The target is an XRE family transcriptional regulator from Actinomycetes: MTDLAMRPLGRAAHKASVESASPAIVARLQEVLGRDVVAIITGKTPRQVSRWISGDATPPLGEQRLLRDTFQVVELLAEVDPDEVVRAWFIGMNPQLEDAAPAEVIAEGRVRDVMAAARAFVNAG

The starting antibody Fv, with heavy (HC) and light (LC) chains each numbered sequentially, is: VH: QVQLQQSGPRLVRPSQTLSLTCAISGDSVSRGFVSWNWIRQSPSRGLEWLGYTEYSEEWNNDYAVSVKSRITVNPDTSRNQFTLQLNSVTPEDTALYYCARGRKIRPFGYWGQGTLVTVSS VL: QSALTQPASVSGSPGQSITISCTGTSSDIGGYDNVSWYQQHPDKAPKVLLYYYSIRPSGVSSRFSGSKSGNTASLTISGLQAEDQADYHCSSVDDNGYYVFGGGTKLTVL

Here is the predicted structure of the unmutated complex.
């Protein structure tokens, strides 16, 4: 067994993806969270999210930041949990977030609070 | 601890304006990213969402297509309340009117007590 | 906007399980998981039973459960009790972000 065996390129590609709100990032978020949760986070309609995924539209700059920040939270949680647990975490009421759902708190612009809650969740698990 | 208390007239004549008020305690009408909604209920139509006002850096409103041309929902920050104005009412607007606080994931978690409004001559 | 379809009435005896359906389209229930269920006793405002089709808020009995398949969401009440006699409403968000409701179901406990 070697320390270098079968290391995937995902970490380098993952880091590059975190720096842009590409259609691939939105598609990953939809896969994990669902289109309706992505719409809630960005303050847009589910139809608008679909247009971002297909490439028919580009998210505005503010929404690009929200998508990137959400992607970082998702990928942190996904390192240790399956996608269905990550989704449940985003929509469940969180005591560290005044019993709001993490998706709602991100939509309010409090991404740092959500990232802190996600780190606490990962560390407890 | 959030409570919504409704007030307003129970009888309105056709073509007049229906005005209702919802007073808020345990929260603020200007609390960001919370919607303040009006929903009505009738035997023939069931529950029907009418519209909301919401503060997120500025005041935003959205209204159901069926009433959009006649409805206004306004906040009143000094009294911590919000209002419904429905213009040009007809007997089809006879309903039990509720105010409700909404959030995006768990909509309509808190409701007022309801106000039965009759529109008749 | 689009009405969600619920049966007008259902009935059951104490201890039984009953299920109330809520059927929409691909533009609401079929496309999104944000389906809510409300219980309404006579002369009372509705109370949230389930959100996100299956999640119970704190204080809601585990006898209430929800599921969704295709364009249909379902509320199941197990171990039926007399206090379950009420009206039940489903709601969803649609493609435009508007809230739509079902016509309501009257549950009678026999």
């Amino acid at each position: 067994m070697t320390d270098l065996a079968m290391r995937p390129l995902g970490r380098a590609a993952h880091k590059a993806s975190v720096e842009s709100a590409s259609p691939a990032i939105v598609a990953r978020l939809q896969e994990v969270l669902g289109r309706d949760v992505v719409a809630i986070i960005t303050g847009k309609t589910p139809r608008q999210v679909s247009r971002w995924i297909s490439g028919d539209a580009t998210p505005p700059l503010g929404e690009q930041r929200l998508l990137r920040d959400t992607f970082q939270v998702v990928e942190l949680l996904a390192e240790v949990d399956p996608d269905e647990v990550v989704r449940a975490w985003f929509i469940g009421m969180n005591p560290q977030l005044e019993d709001a759902a993490p998706a709602e708190v991100i939509a309010e612009g409090r991404v740092r609070d959500v990232m802190a809650a996600a780190r606490a969740f990962v560390n407890a698990g | 601890q959030v409570q919504l208390q409704q007030s307003g007239p129970r009888l309105v004549r056709p073509s007049q304006t229906l005005s209702l008020t919802c007073a808020i305690s345990g929260d603020s009408v200007s609390r960001g990213f919370v919607s303040w909604n009006w929903i009505r209920q009738s035997p023939s139509r069931g529950l029907e969402w009418l519209g909301y006002t919401e503060y997120s850096e500025e005041w935003n409103n959205d209204y159901a297509v069926s009433v959009k041309s006649r409805i206004t929902v306004n906040p009143d920050t000094s009294r911590n309340q919000f209002t419904l104005q429905l213009n040009s009412v007809t007997p089809e607007d006879t309903a039990l009117y509720y105010c409700a606080r909404g959030r995006k994931i768990r909509p309509f978690g808190y409701w007022g007590q309801g106000t039965l409004v009759t529109v008749s001559s | 906007q689009s009405a969600l379809t619920q049966p007008a009435s259902v009935s059951g005896s104490p201890g039984q399980s009953i299920t109330i359906s809520c059927t929409g389209t691909s533009s609401d229930i079929g496309g999104y998981d944000n389906v809510s269920w409300y219980q309404q006793h006579p002369d009372k405002a509705p109370k949230v039973l389930l959100y996100y089709y299956s999640i119970r808020p704190s204080g809601v009995s585990s006898r209430f459960s929800g599921s969704k398949s295709g364009n249909t969401a379902s509320l199941t009440i197990s171990g039926l009790q007399a206090e379950d006699q009420a009206d039940y409403h489903c709601s969803s968000v649609d493609d435009n972000g508007y809230y739509v409701f079902g016509g309501g179901t009257k549950l009678t406990v026999l």

All structures and binding outcomes here come from computed predictions, not measurements.

Round 1 makes the replacement LC N34H in CDR-L1, where the asparagine's backbone hydrogen bonds to target D36. The change is predicted to be neutral, and the starting design remains the incumbent. Histidine keeps that bond, as expected of a main-chain contact, while LC Y52 loses its hydrogen bond to D36.

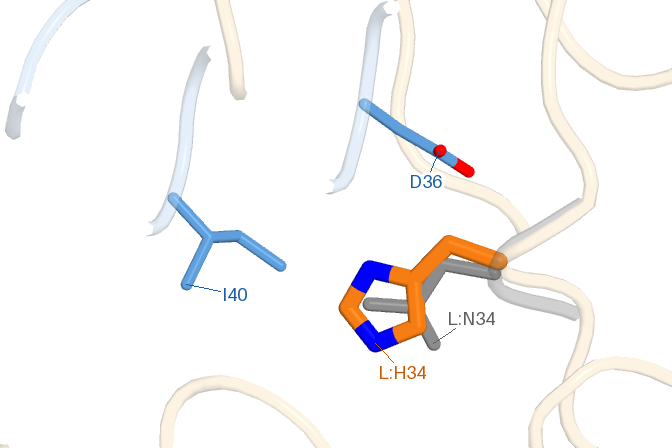
LC N34H beside target D36 and I40, with the old side chain gray, the new one orange and target residues blue. Only one of the repeated predictions is pictured each time, with dashes for its possible hydrogen bonds; only those that persist from model to model count as bonds in the text.

Round 2 tries LC I55Y in CDR-L2, where isoleucine rests against target I91. Predicted affinity increases, making this variant the incumbent. Tyrosine keeps I91 and also reaches R87 and A88 on the same target helix, so broader coverage by its ring probably explains the gain. Elsewhere, HC R106 meets target M93 and the LC G31 backbone bonds to target R35, while some contacts lapse, including the bond from LC N96 to target R47.

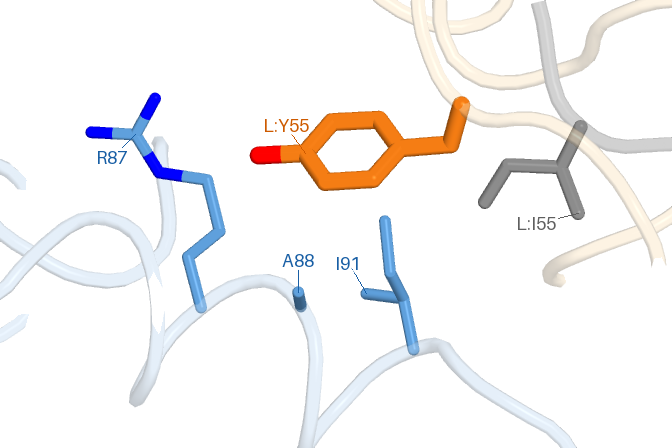
LC I55Y with target R87, A88 and I91.

Round 3 tests HC R103H in CDR-H3. The arginine lies against target A100 and E104 and forms salt bridges with E104 and E108. Predicted affinity falls sharply. Histidine manages only a hydrogen bond to E104, and HC I105 loses its contact with target A101 and its backbone bond to E104. Shorter and mostly uncharged, histidine seems unable to pair with both glutamates, which sit a helical turn apart.

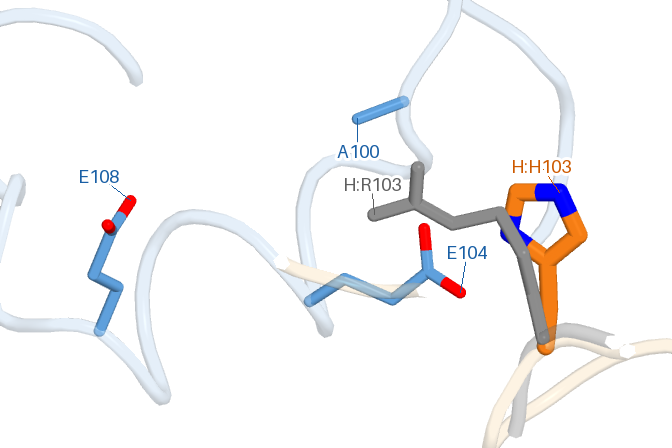
HC R103H with target A100, E104 and E108.

In round 4, HC F33R replaces a CDR-H1 phenylalanine that leans on target E108. This variant is predicted to bind much worse than the incumbent. Arginine still touches E108 but forms no salt bridge, and the binding pose shifts. The flat ring may help seat the antibody in a way that a flexible, charged chain cannot.

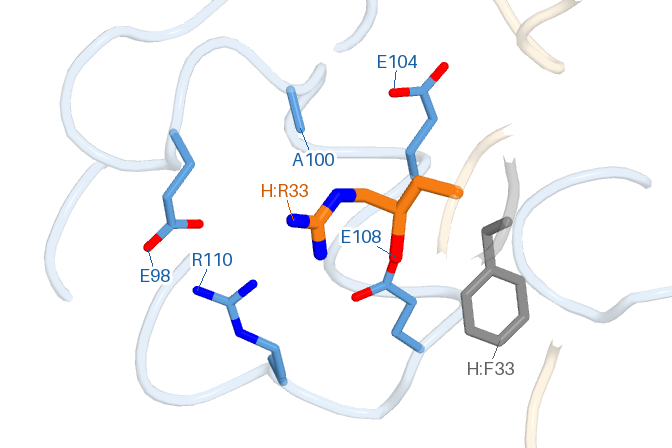
HC F33R among target E98, A100, E104, E108 and R110.

Round 5 introduces LC D33G in CDR-L1. The aspartate bonds through its backbone to target D36, with the two negative charges close together. The replacement is predicted to be strongly deleterious. Glycine hardly reaches D36, and the bonds from LC G31 to target R35 and from LC Y51 to target I91 disappear, although other contacts form. Added loop flexibility may cost more than relief from charge repulsion returns.

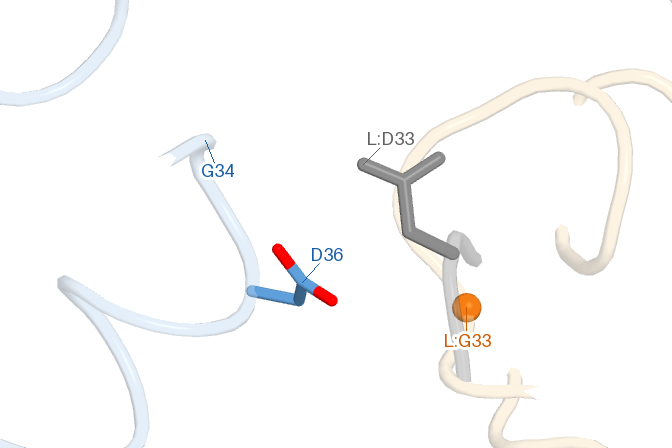
LC D33G near target G34 and D36.

Round 6 makes HC R103N, at the arginine that bridges target E104 and E108. Predicted affinity decreases greatly. Asparagine hydrogen bonds to E104, but both salt bridges vanish and HC I105 loses the same contacts as in round 3. A neutral hydrogen bond appears to be a poor substitute for charge pairing here.

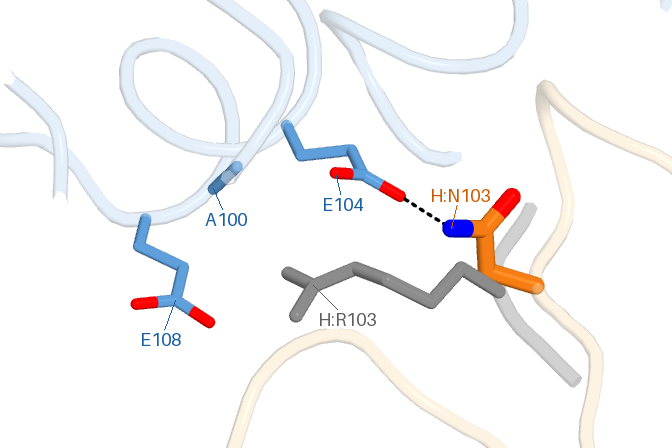
HC R103N with target A100, E104 and E108.

Round 7 examines HC R106K in CDR-H3, where arginine sits against target M93. The variant is predicted to bind worse. Lysine retains both the positive charge and the M93 contact, so the contacts leave this decline unexplained.

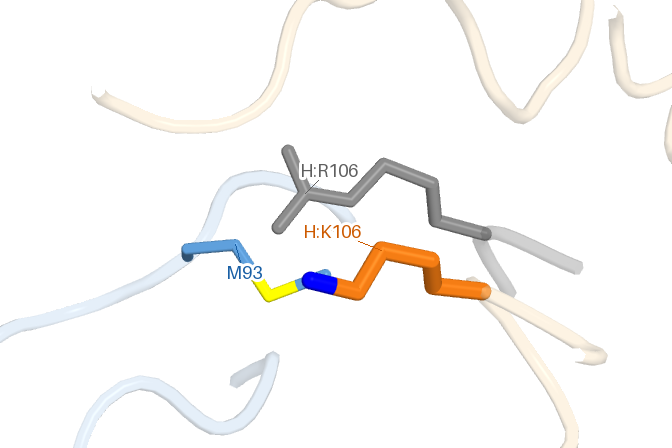
HC R106K beside target M93.

In round 8, HC R31K alters a CDR-H1 arginine that only grazes target E98. Predicted affinity falls. Lysine has no lasting contact with the target, and HC I105 comes away from target I40. Arginine's longer reach toward the glutamate may matter, though so faint a contact is weak evidence.

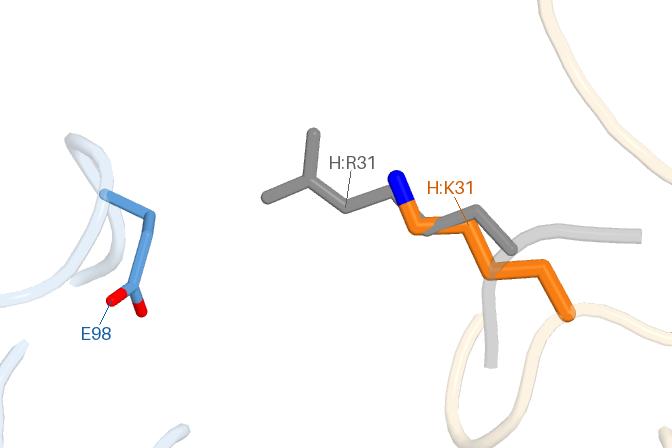
HC R31K near target E98.

Round 9 tries LC G31K in CDR-L1, where the glycine backbone hydrogen bonds to target R35. The replacement is predicted to be deleterious. That bond is lost, and lysine finds no stable partner. Glycine may allow the backbone shape the bond requires, and a positive charge may be unwelcome near the target's arginine.

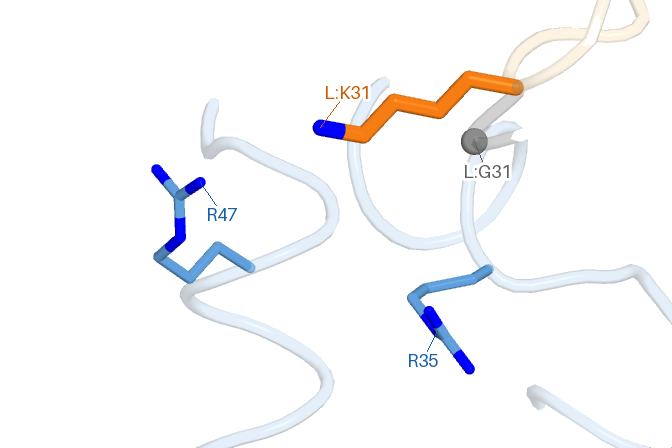
LC G31K with target R35 and R47.

Round 10 tests HC R103L, putting a hydrophobic side chain where arginine pairs with target E104 and E108. Predicted affinity falls steeply, so the round 2 design is still the incumbent. Leucine merely brushes E104. New hydrogen bonds elsewhere, including one from the HC K104 backbone to target E104, apparently cannot make up for the missing salt bridges.

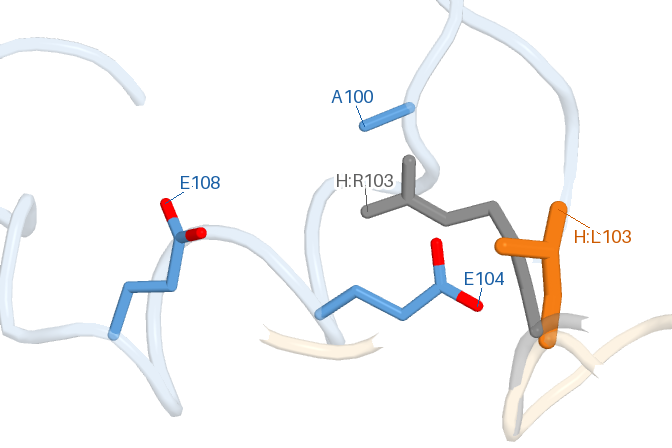
HC R103L with target A100, E104 and E108.

Round 11 makes LC N34Y, at an asparagine that in the incumbent has only marginal contact with target D36. Predicted affinity rises, and the replacement is carried forward alongside LC I55Y. Tyrosine hydrogen bonds to the D36 backbone and nestles against target D36, I40 and P46. In addition, LC Y51 engages target M93 and the HC R106 backbone bonds to target E104. The long, hydroxyl-tipped ring probably fills space that asparagine, and the histidine of round 1, leave open.

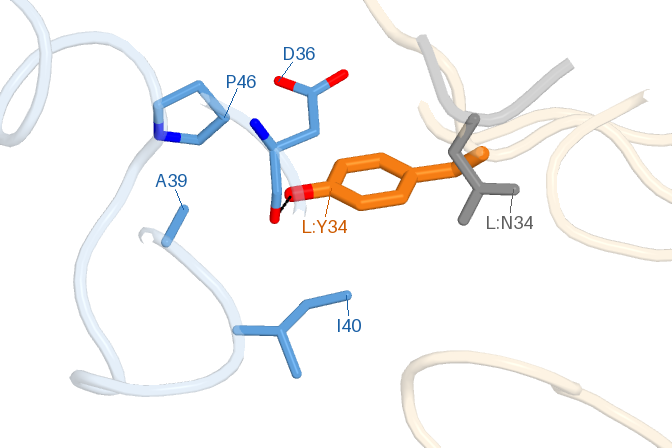
LC N34Y among target D36, A39, I40 and P46.

Round 12 introduces HC I105L in CDR-H3. The isoleucine contacts target I40, A101 and E104, and its backbone bonds to E104. This variant is predicted to bind better and becomes the incumbent. Leucine still lies against I40 and E104 but gives up A101, and both it and HC R106 lose their backbone bonds to E104. Meanwhile LC P57 meets target M93. The contacts do not clearly explain the gain, although different branching might let the loop settle more comfortably.

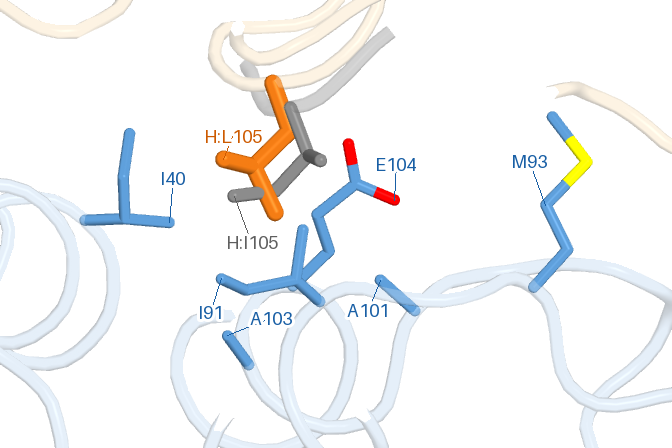
HC I105L among target I40, I91, M93, A101, A103 and E104.

In round 13, HC K104V replaces a CDR-H3 lysine that lies along target I40. A large decrease in predicted affinity follows. Valine also touches I40, so the contacts offer no explanation. One possibility is that branching close to the backbone suits this loop poorly.

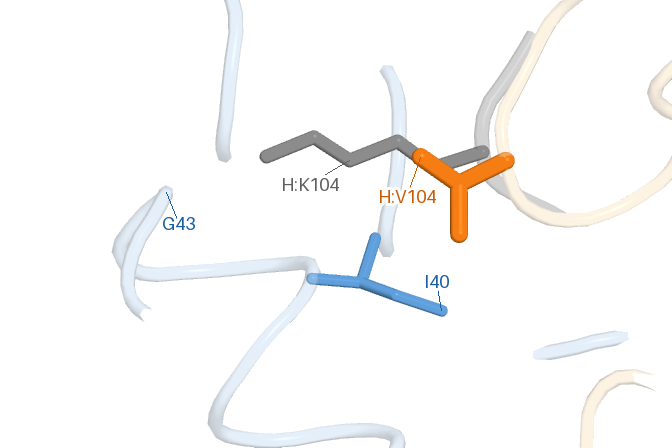
HC K104V with target I40 and G43.

Round 14 tries HC R103V, where the incumbent's arginine still bridges target E104 and E108. The variant is predicted to bind far worse. Valine scarcely reaches E108, and the antibody adopts a different pose. As with histidine, asparagine and leucine, loss of a long, positively charged side chain is the likely cause.

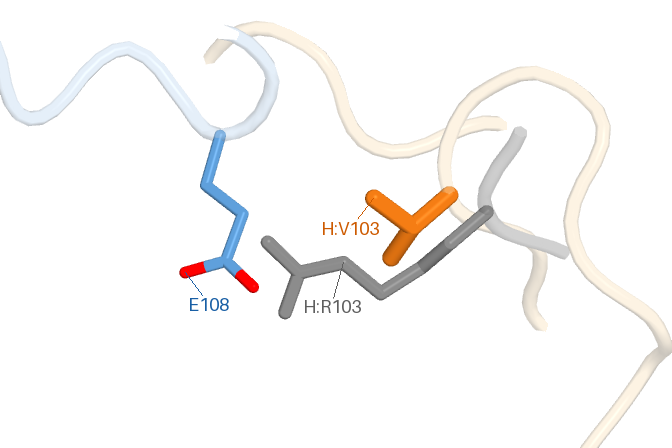
HC R103V near target E108, with the old binder laid onto the new pose.

Round 15 examines LC Y51F in the framework. The tyrosine presses against target I91 and M93 and hydrogen bonds to the backbone of each. Predicted affinity decreases, and the incumbent stands. Phenylalanine keeps only the packing against M93, while LC P57 loses touch with that residue. Since the side chains differ only by a hydroxyl, its bonds probably hold the ring in place.

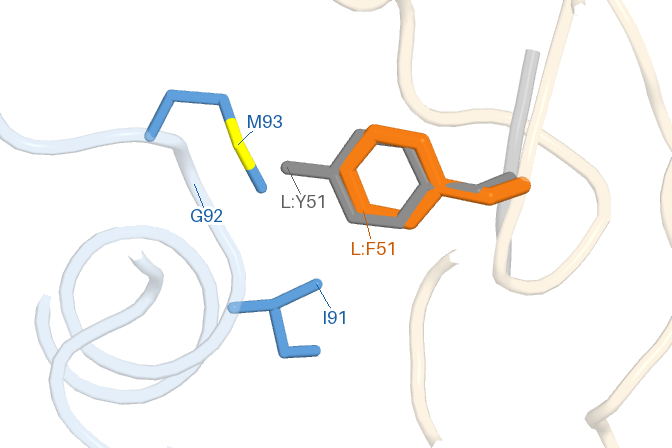
LC Y51F with target I91, G92 and M93.

The best design overall is the round 12 variant, which combines LC I55Y, LC N34Y and HC I105L. It is predicted to bind far better than the start, with a confidently modelled interface. Its sequence is: VH: QVQLQQSGPRLVRPSQTLSLTCAISGDSVSRGFVSWNWIRQSPSRGLEWLGYTEYSEEWNNDYAVSVKSRITVNPDTSRNQFTLQLNSVTPEDTALYYCARGRKLRPFGYWGQGTLVTVSS VL: QSALTQPASVSGSPGQSITISCTGTSSDIGGYDYVSWYQQHPDKAPKVLLYYYSYRPSGVSSRFSGSKSGNTASLTISGLQAEDQADYHCSSVDDNGYYVFGGGTKLTVL

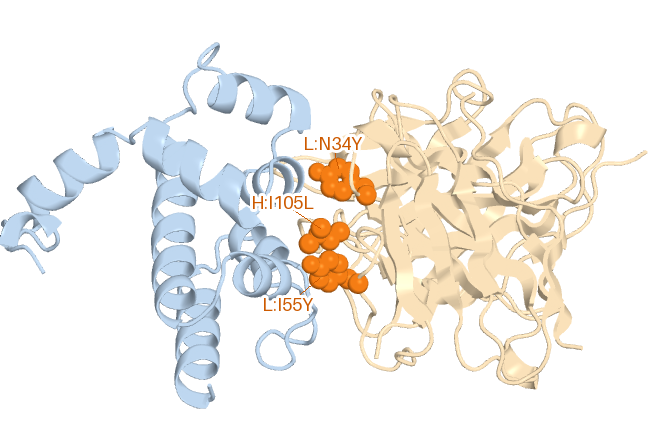
The final complex, with the target pale blue, the binder pale orange and side chains that differ from the start as orange spheres.

Against this target, the predictions favor a long, positive side chain facing the acidic helix, namely arginine at HC 103 paired with target E104 and E108. Beside E108, they prefer phenylalanine at HC 33 to another arginine. Target I40 is best covered by lysine at HC 104, leucine at HC 105 and tyrosine at LC 34, which also bonds to the backbone of target D36. The largely nonpolar patch of target A88, I91 and M93 favors tyrosines at LC 51 and LC 55, supported by LC Y52 and HC R106. Glycine at LC 31 and aspartate at LC 33 preserve backbone bonds to target R35 and D36.

The predictions argue against shorter, neutral residues at HC 103, valine at HC 104, removal of the LC Y51 hydroxyl, and replacements that break those CDR-L1 backbone bonds. Keeping the charge is no guarantee either, since lysine in place of arginine lowers predicted affinity at both HC 31 and HC 106.